# Binder notes: the W118 ridge and acidic edge of a *Pseudomonas* cysteine peptidase inhibitor

## The site and its chemical problem

The target was the inhibitor of cysteine peptidase from an unclassified *Pseudomonas*. The binder was an 80-residue, three-helix miniprotein. Its chosen site put three kinds of surface side by side. At one end, target W118 stood between P117 and P120, a greasy, partly aromatic patch. In the middle, target P57 and T58 lay close to Y81 and to the positively charged R62. At the other end, target D83, E85 and D86 made an acidic edge. A binder therefore had to cover greasy surface, respect one positive charge and answer several negative ones, all at once.

Each mutant below carried one swap and was compared with the reference, meaning the best design up to that point. A swap was carried forward only if its mutant replaced the reference. The structures and the outcomes were all computed by models, and nothing here has been tested at the bench.

Target sequence: MNTLLSRCGLGLGIVALAACTGHGPGPQRTVSLSKQSQCPLPLVVGQHVDLKLPSLPTSGFRWKVVDAAPGVLQSLGPEVYTDPEDAGLVGGNGQSLWRFKAIAAGQAHLKLVSQQPWAPEVKPVDTFDCAVVVK

Starting binder, the first reference: DELDRRVRQLLGNMEKMGEYLKRLRRRMRREGAGDAEFRRAVEDMRRHVRIAISPRIIRRFRRLGLYRRFQRLLRRLRAQ

Backbone model:
């Protein structure tokens, strides 16, 4: 009986920890913002932000930008509204969209309030206040 | 239905806009103030109404017999 116990020196090469680093790819070009829970919002200079909020202007309420993170964000155009008649996508409300670009490192606030234009003294019925942190 | 409610809400809102603008104008005249605040309010209200109007809304105003009332309120807002 030939027992071939070859003493191969098992150089137990420590199989490299293939640390699958859970690093995602670099920052997305456009960040979708729709919820207060996403704030503070980290950004990198050059990124775009799409802010989407539920909106129904016939109700008398409309989102008004009261702080646009000046010097940190730049508006890329006016508010764009989509009517709820496209109901296959949204039950009952339309949507307003604002687009911004992060133009400088820093920290500032993007703040909107929902109110009726004939009642500016009345407490807004809703507020969206997002600290943006641009690096 | 939902569209009928939206149409009636828009009319009521336009009436409230007109009432607010009258109060604001009276205050400004009493105080001798410039009209920058008034002009901003008018611009904001015109934009609000413009965004709220759609072909579906206009057709429903006609169907409910409310189109002449809507036109009068819109003319008042535009004449500011």
């Amino acid at each position: 009986m030939n027992t071939l116990l070859s003493r191969c020196g098992l150089g137990l090469g420590i199989v490299a920890l293939a640390a699958c680093t859970g690093h995602g790819p670099g920052p997305q070009r456009t960040v979708s913002l729709s919820k207060q829970s996403q704030c503070p919002l980290p950004l990198v200079v050059g990124q775009h932000v799409d802010l989407k909020l539920p909106s129904l202007p016939t109700s008398g309420f409309r989102w008004k930008v009261v702080d646009a993170a000046p010097g940190v964000l730049q508006s890329l155009g006016p508010e764009v509204y989509t009517d709820p008649e496209d109901a296959g996508l949204v039950g009952g409300n339309g949507q307003s969209l604002w687009r911004f670009k992060a133009i400088a490192a820093g920290q500032a606030h993007l703040k909107l309030v929902s109110q009726q234009p004939w009642a500016p003294e009345v407490k807004p019925v809703d507020t969206f206040d997002c600290a943006v942190v641009v690096k | 239905d939902e569209l009928d409610r939206r149409v009636r809400q828009l009319l009521g809102n336009m009436e409230k806009m007109g009432e607010y603008l009258k109060r604001l104008r009276r205050r400004m005249r009493r105080e001798g103030a410039g009209d920058a605040e008034f002009r901003r309010a008018v611009e904001d209200m015109r934009r609000h109404v413009r965004i709220a109007i759609s072909p579906r809304i206009i057709r429903r105003f006609r169907r409910l017999g409310l189109y002449r009332r809507f036109q009068r309120l819109l003319r008042r807002l535009r004449a500011q």

## 1. I51Q

Introducing I51Q into the binder kept its predicted affinity for the target about the same, so the reference stayed. Binder I51 sat in helix 2 and packed on target P57, R62 and Y81. Q51 still packed on P57 and Y81 but no longer on R62. Glutamine is polar but similar in length to isoleucine, which may be why it could cover much of the same surface.

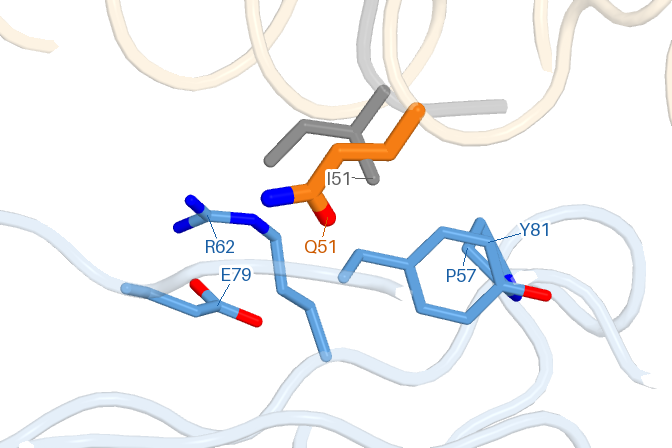
Binder I51Q beside target P57, R62, E79 and Y81, with the old side chain in gray, the new one in orange and the target in blue. These views use one predicted model apiece and draw its polar contacts as dashes; some don't hold up in repeat predictions, and the text doesn't count them.

## 2. M45F

The M45F substitution reduced predicted affinity for the target, and the reference stayed. Binder M45, in helix 2, packed on target P117 and W118. F45 kept no lasting contact with the target. Binder M17 picked up packing on P117, while the salt bridge between binder D44 and target R62 disappeared. Together, the lost packing and the lost charge pairing probably outweighed that gain.

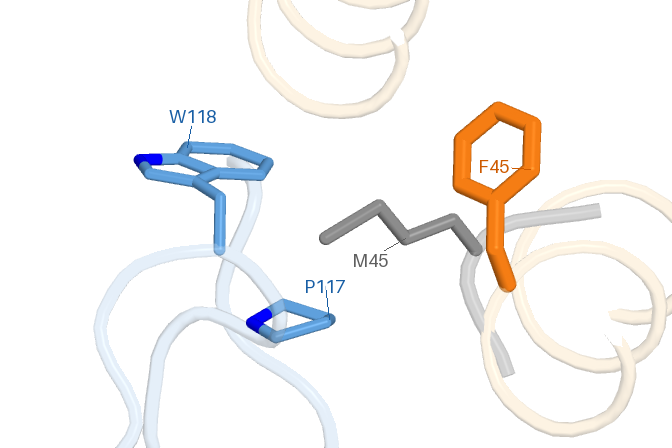
Binder M45F beside target P117 and W118.

## 3. N13S

Here's the takeaway for N13S: predicted binding improved, and this mutant became the reference, carrying S13 forward. Binder N13, in helix 1, hydrogen-bonded to the backbone of target T58 and packed on W118. S13 gave up that hydrogen bond but kept the packing. Nearby, binder Q9 came to pack on target S59, and the backbone of binder L10 hydrogen-bonded with the backbone of T58. The smaller serine may have left room for these neighbors to come closer.

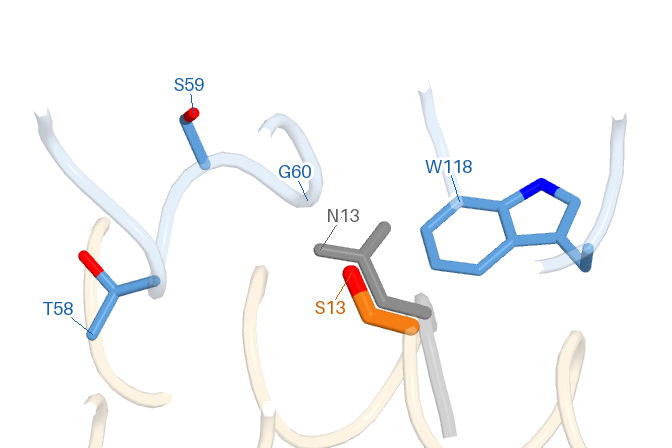
Binder N13S beside target T58, S59, G60 and W118.

## 4. I57F

Flagging I57F: probably looser than the reference, which stayed. Binder I57, in helix 3, only grazed target T58. F57 touched target V90 just as lightly, and the whole binder moved in the model. Binder R6 lost its packing on T58 and its salt bridge with D83, and the L10 backbone bond to T58 went too. Among the new contacts, binder Y20 packed on P117 and R47 on Y81, but binder R40 came near the like-charged R62. The larger phenylalanine was probably hard to fit without disturbing the rest.

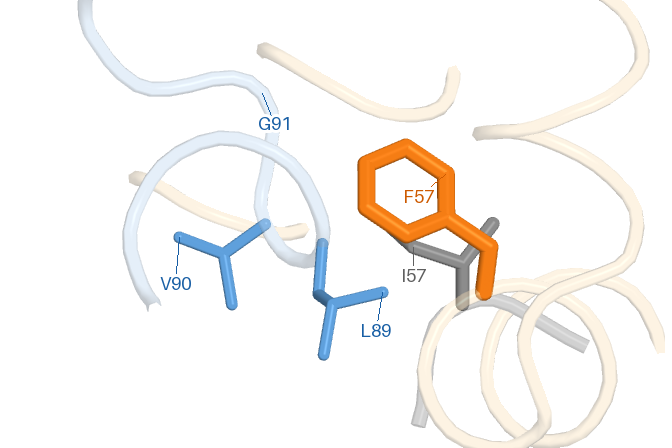
Binder I57F near target L89, V90 and G91, with the old binder laid onto the new pose.

## 5. K16Q

The likely effect of K16Q was that binding got much weaker, and the reference stayed. Binder K16, in helix 1, packed on target W118. For the Q16 mutant the model could not settle on a trustworthy placement, so there were no new contacts to read. Glutamine is polar but uncharged, and losing the positive charge beside the electron-rich tryptophan ring is a plausible cause.

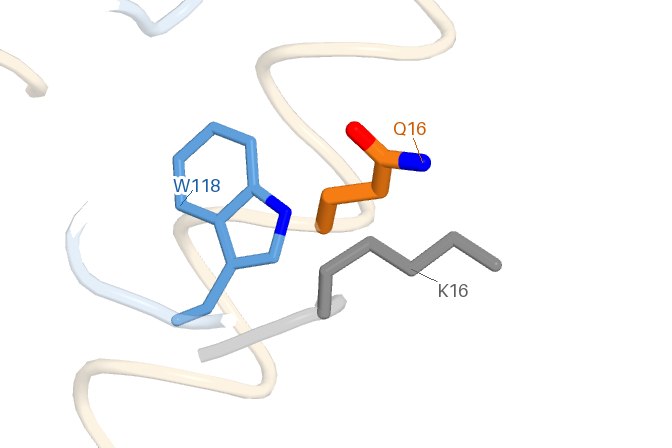
Binder K16Q beside target W118.

## 6. R47D

Introducing R47D into the binder raised its predicted affinity for the target, and D47 was carried forward in a new reference. Binder R47, in helix 2, packed on target R62 although both were positively charged. D47 still packed there and also formed a salt bridge with R62. Elsewhere, binder R56 gained salt bridges with target D83 and D86. In exchange, binder R6 lost its hydrogen bond to T58 and its salt bridge with D83, and binder D44 lost its salt bridge with R62. Turning a repulsion into an attraction was the likely benefit.

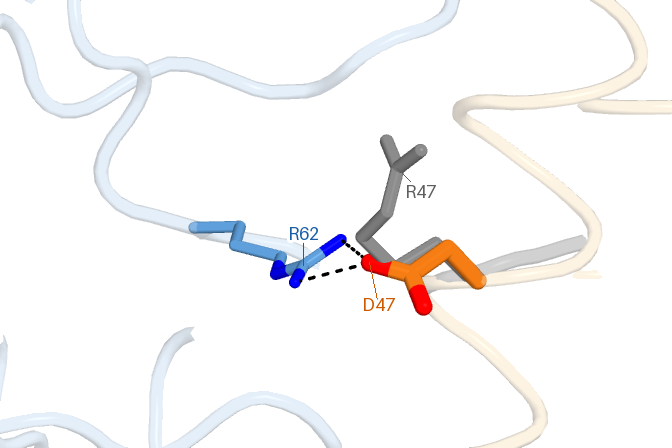
Binder R47D beside target R62.

## 7. A52S

The A52S substitution reduced predicted affinity for the target, and the reference stayed. Binder A52, in helix 2, packed on target P57 and T58. S52 merely brushed both, and neighboring binder H48 lost its own packing on P57. Serine is only a little larger than alanine, but it is polar, which probably suited this close, greasy contact less well.

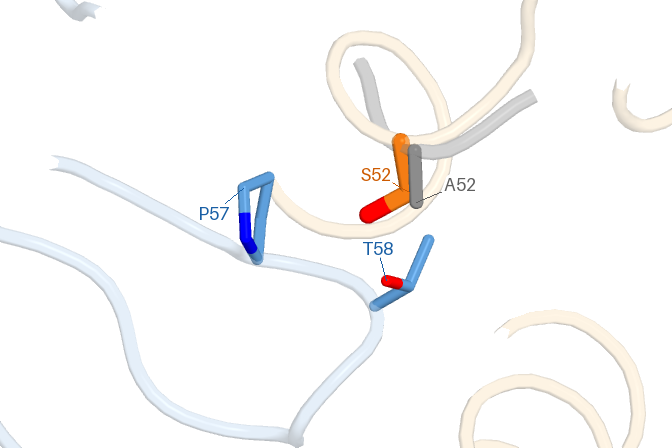
Binder A52S beside target P57 and T58.

## 8. R23Y

Here's the takeaway for R23Y: predicted binding deteriorated badly, and the reference stayed. Binder R23, in helix 1, lay at the margin of the interface and scarcely reached target W118. Y23 had no lasting contact with the target, while binder M17 gained packing on P117. The swap removed a positive charge and added an aromatic ring, but the contacts do not explain so large a predicted loss.

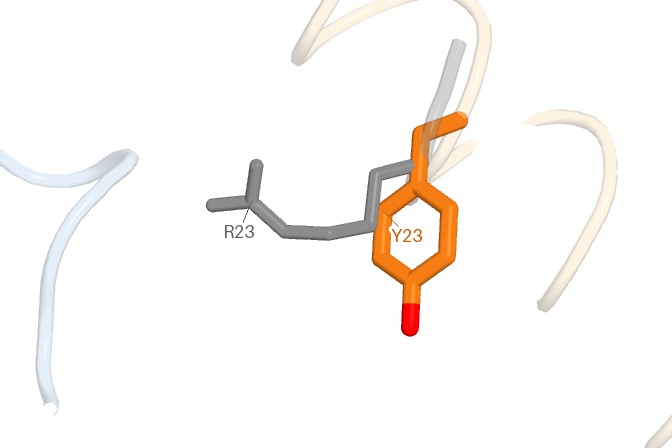
Binder R23Y with the old binder laid onto the new pose, where no target residue is close enough to be drawn.

## 9. R23K

Flagging R23K: probably indistinguishable from the reference, which stayed. Here too, binder R23 had only a faint touch on target W118 to lose, and K23 made no lasting contact at all. Lysine keeps the positive charge that tyrosine had removed, so charge may be what mattered at this position, though no contact in the model proves it.

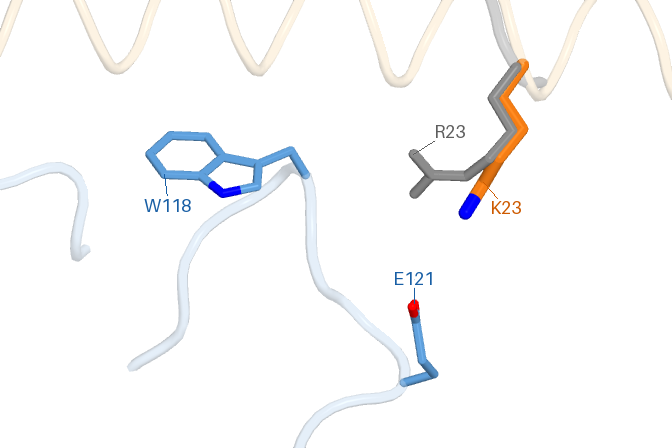
Binder R23K beside target W118 and E121.

## 10. Y20L

The likely effect of Y20L was that binding got much weaker, and the reference stayed. Binder Y20, in helix 1, packed on target W118 and P120. L20 kept W118 but lost P120, and binder D47 stopped packing on R62. Leucine is greasy but smaller than tyrosine and has no aromatic ring, so it probably covered too little of this patch.

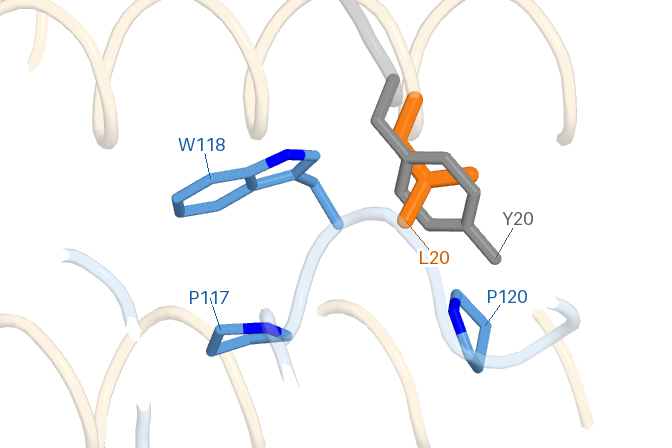
Binder Y20L beside target P117, W118 and P120.

## 11. S54A

Introducing S54A into the binder lowered its predicted affinity for the target, and the reference stayed. Binder S54 sat in the loop between helices 2 and 3, where it hydrogen-bonded to target D83. A54 barely met D83 and had no hydroxyl with which to replace that bond. Losing a polar partner for a charged target residue is the likely reason.

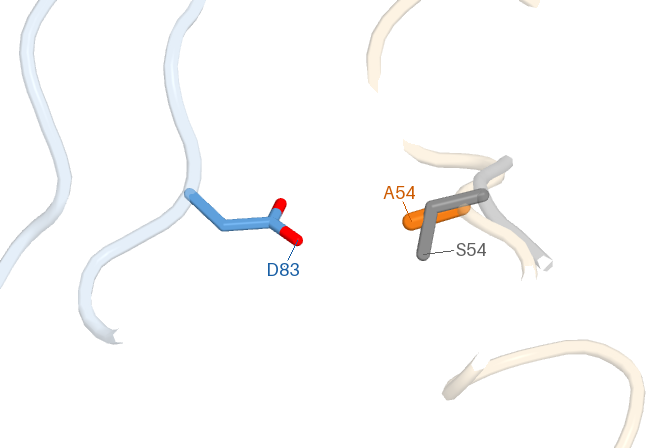
Binder S54A beside target D83.

## 12. A52R

The A52R substitution greatly reduced predicted affinity for the target, and the reference stayed. The packing of binder A52 on target P57 and T58 was again at stake. With R52 the model gave no placement worth trusting, so its contacts cannot be described. Arginine is long and charged, and probably too big for a spot that alanine filled closely.

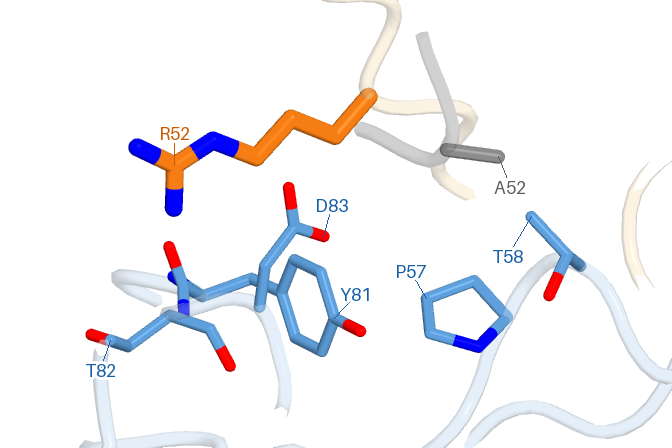
Binder A52R near target P57, T58, Y81, T82 and D83, with the mutant laid onto the earlier design's pose.

## 13. I51Q

Here's the takeaway for I51Q, now tried beside S13 and D47: predicted binding deteriorated, and the reference stayed. Binder I51 packed on target P57 and Y81. Q51 kept both and added a hydrogen bond to E79, while the backbone of binder D44 hydrogen-bonded to R62. Against that, binder R6 lost its salt bridge with E85, Q9 its packing on S59, and L10 its backbone bond to T58. The new polar contacts probably did not repay those losses. The same swap had been neutral in the starting design, so its effect depended on its surroundings.

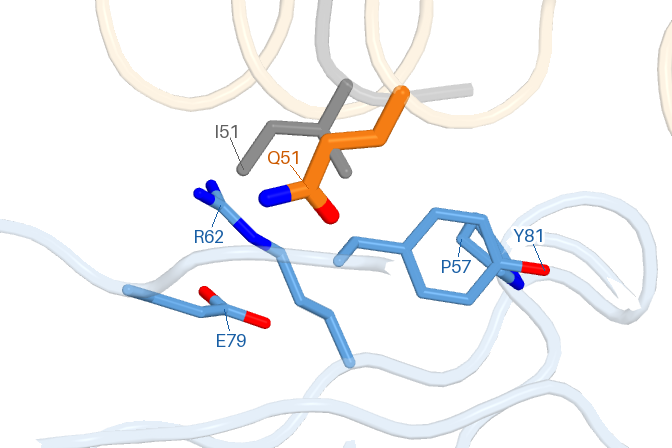
Binder I51Q, in the later reference, beside target P57, R62, E79 and Y81.

## 14. K16R

Flagging K16R: probably indistinguishable from the reference, which stayed. Binder K16 packed on target W118, and R16 did the same. Both side chains are long and positively charged, which probably explains why one could stand in for the other where uncharged glutamine could not.

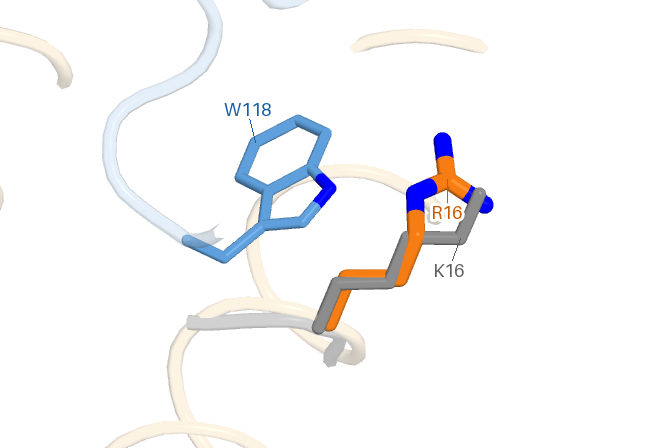
Binder K16R beside target W118.

## 15. A52D

The likely effect of A52D was that binding got much weaker, and the reference stayed. Binder A52 had packed on target P57 and T58, but the D52 mutant gave no dependable placement. Aspartate is much shorter than arginine and carries the opposite charge, yet it fared just as badly. Charge of either sign was probably unwelcome against this mostly greasy surface.

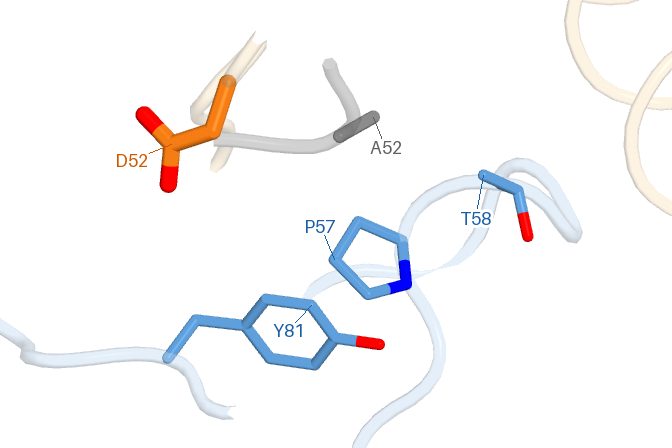
Binder A52D near target P57, T58 and Y81, with the mutant laid onto the earlier design's pose.

## 16. K16M

Introducing K16M into the binder greatly lowered its predicted affinity for the target, and the reference stayed. Instead of packing on target W118, M16 just grazed Q116. Contacts around the tryptophan thinned out: binder S13 lost W118, Y20 lost P120 and M45 lost P117. Binder Q9 gained packing and a hydrogen bond on T58, and E2 packed on G92. Methionine is greasy and long but uncharged, so the positive charge again looked like the missing feature.

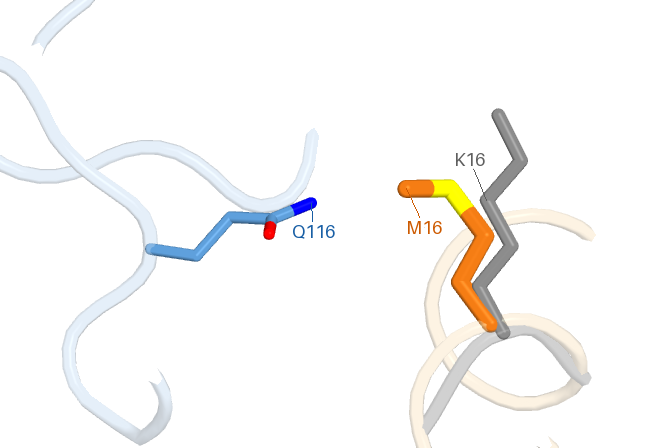
Binder K16M near target Q116, with the old binder laid onto the new pose.

## 17. H48L

The H48L substitution greatly reduced predicted affinity for the target, and the reference stayed. Binder H48, in helix 2, hydrogen-bonded to the backbone of target P57 and packed on P57, G60, R62 and P117. L48 packed on P57 alone, and the binder shifted. Binder R6 lost its contacts with T58, P84 and E85. New ones, such as a hydrogen bond from binder Y20 to the backbone of P117, did not make up for this. Leucine cannot form the hydrogen bond that histidine made, which probably contributed.

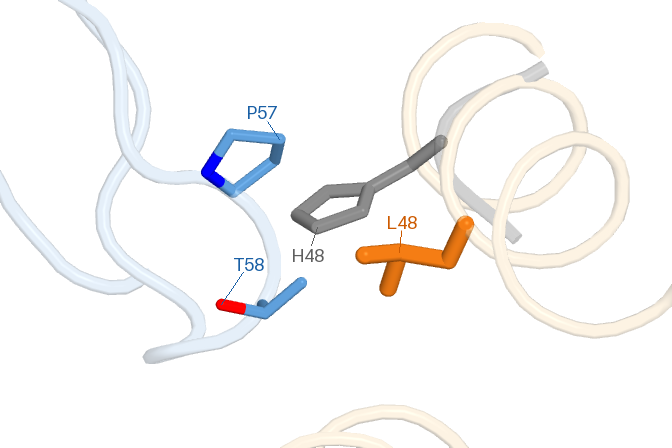
Binder H48L beside target P57 and T58, with the old binder laid onto the new pose.

## 18. M45F

Here's the takeaway for M45F, now tried beside S13 and D47: predicted binding held steady, and the reference stayed. This time F45 packed on target P117 and W118, just as M45 did. The one listed loss was the packing of binder D47 on R62. Both side chains are large and greasy, so either could probably serve here, provided the contact was kept.

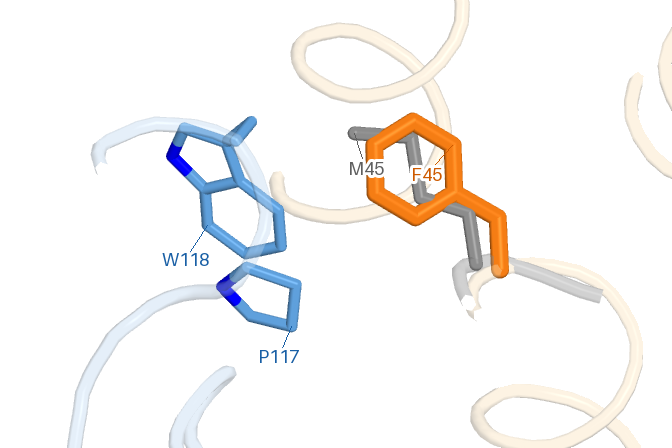
Binder M45F, in the later reference, beside target P117 and W118.

## 19. I53A

Flagging I53A: probably tighter than the reference, so A53 was carried forward. Binder I53 sat in the loop after helix 2 and had no lasting contact with the target. Neither did A53, and no other contact changed. The interface therefore does not explain the gain.

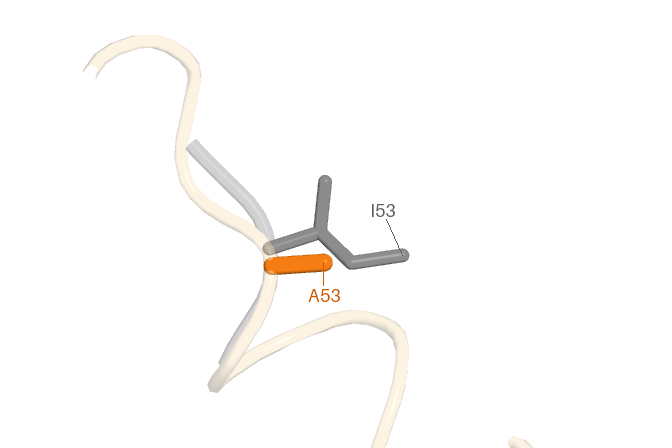
Binder I53A, where no target residue is close enough to be drawn.

## The best design

The I53A mutant ended as the overall best. It differed from the starting binder by N13S, R47D and I53A, and was predicted to bind far better.

Final binder: DELDRRVRQLLGSMEKMGEYLKRLRRRMRREGAGDAEFRRAVEDMRDHVRIAASPRIIRRFRRLGLYRRFQRLLRRLRAQ

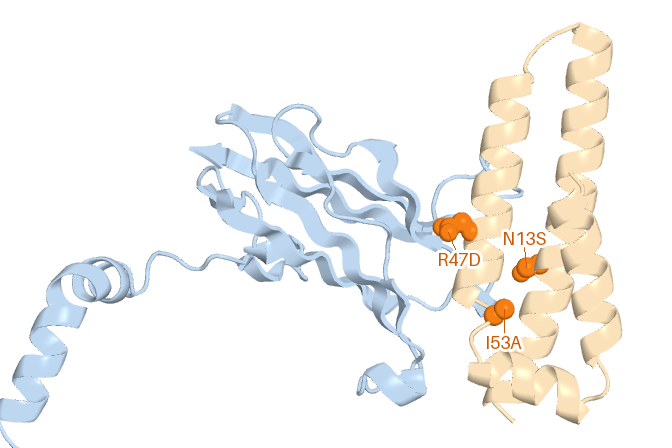
The whole final complex, with the target in pale blue, the binder in pale orange and the side chains that differ from the start as orange spheres.

## What this target wants from a binder

Around target W118, the predictions favor a positive charge at binder position 16: lysine and arginine were equivalent, while glutamine and methionine were far worse. They also favor tyrosine over leucine at position 20. Position 45 wants a large greasy side chain; phenylalanine matched methionine only when it kept its packing. At position 13, small serine was preferred to asparagine.

In the middle, position 52 should stay alanine, since serine, arginine and aspartate all lost ground. Histidine suited position 48 better than leucine. Isoleucine is the safer choice at 51, where glutamine ranged from neutral to worse. Facing target R62, aspartate at 47 was favored over arginine.

Along the acidic edge, serine at 54 was worth keeping for its hydrogen bond to D83. Binder R6 and R56 formed salt bridges there, but neither was swapped, so their value is only inferred. The predictions also advise against phenylalanine at 57 and tyrosine at 23, where lysine was tolerated. Alanine at 53 was favored for reasons the contacts do not show.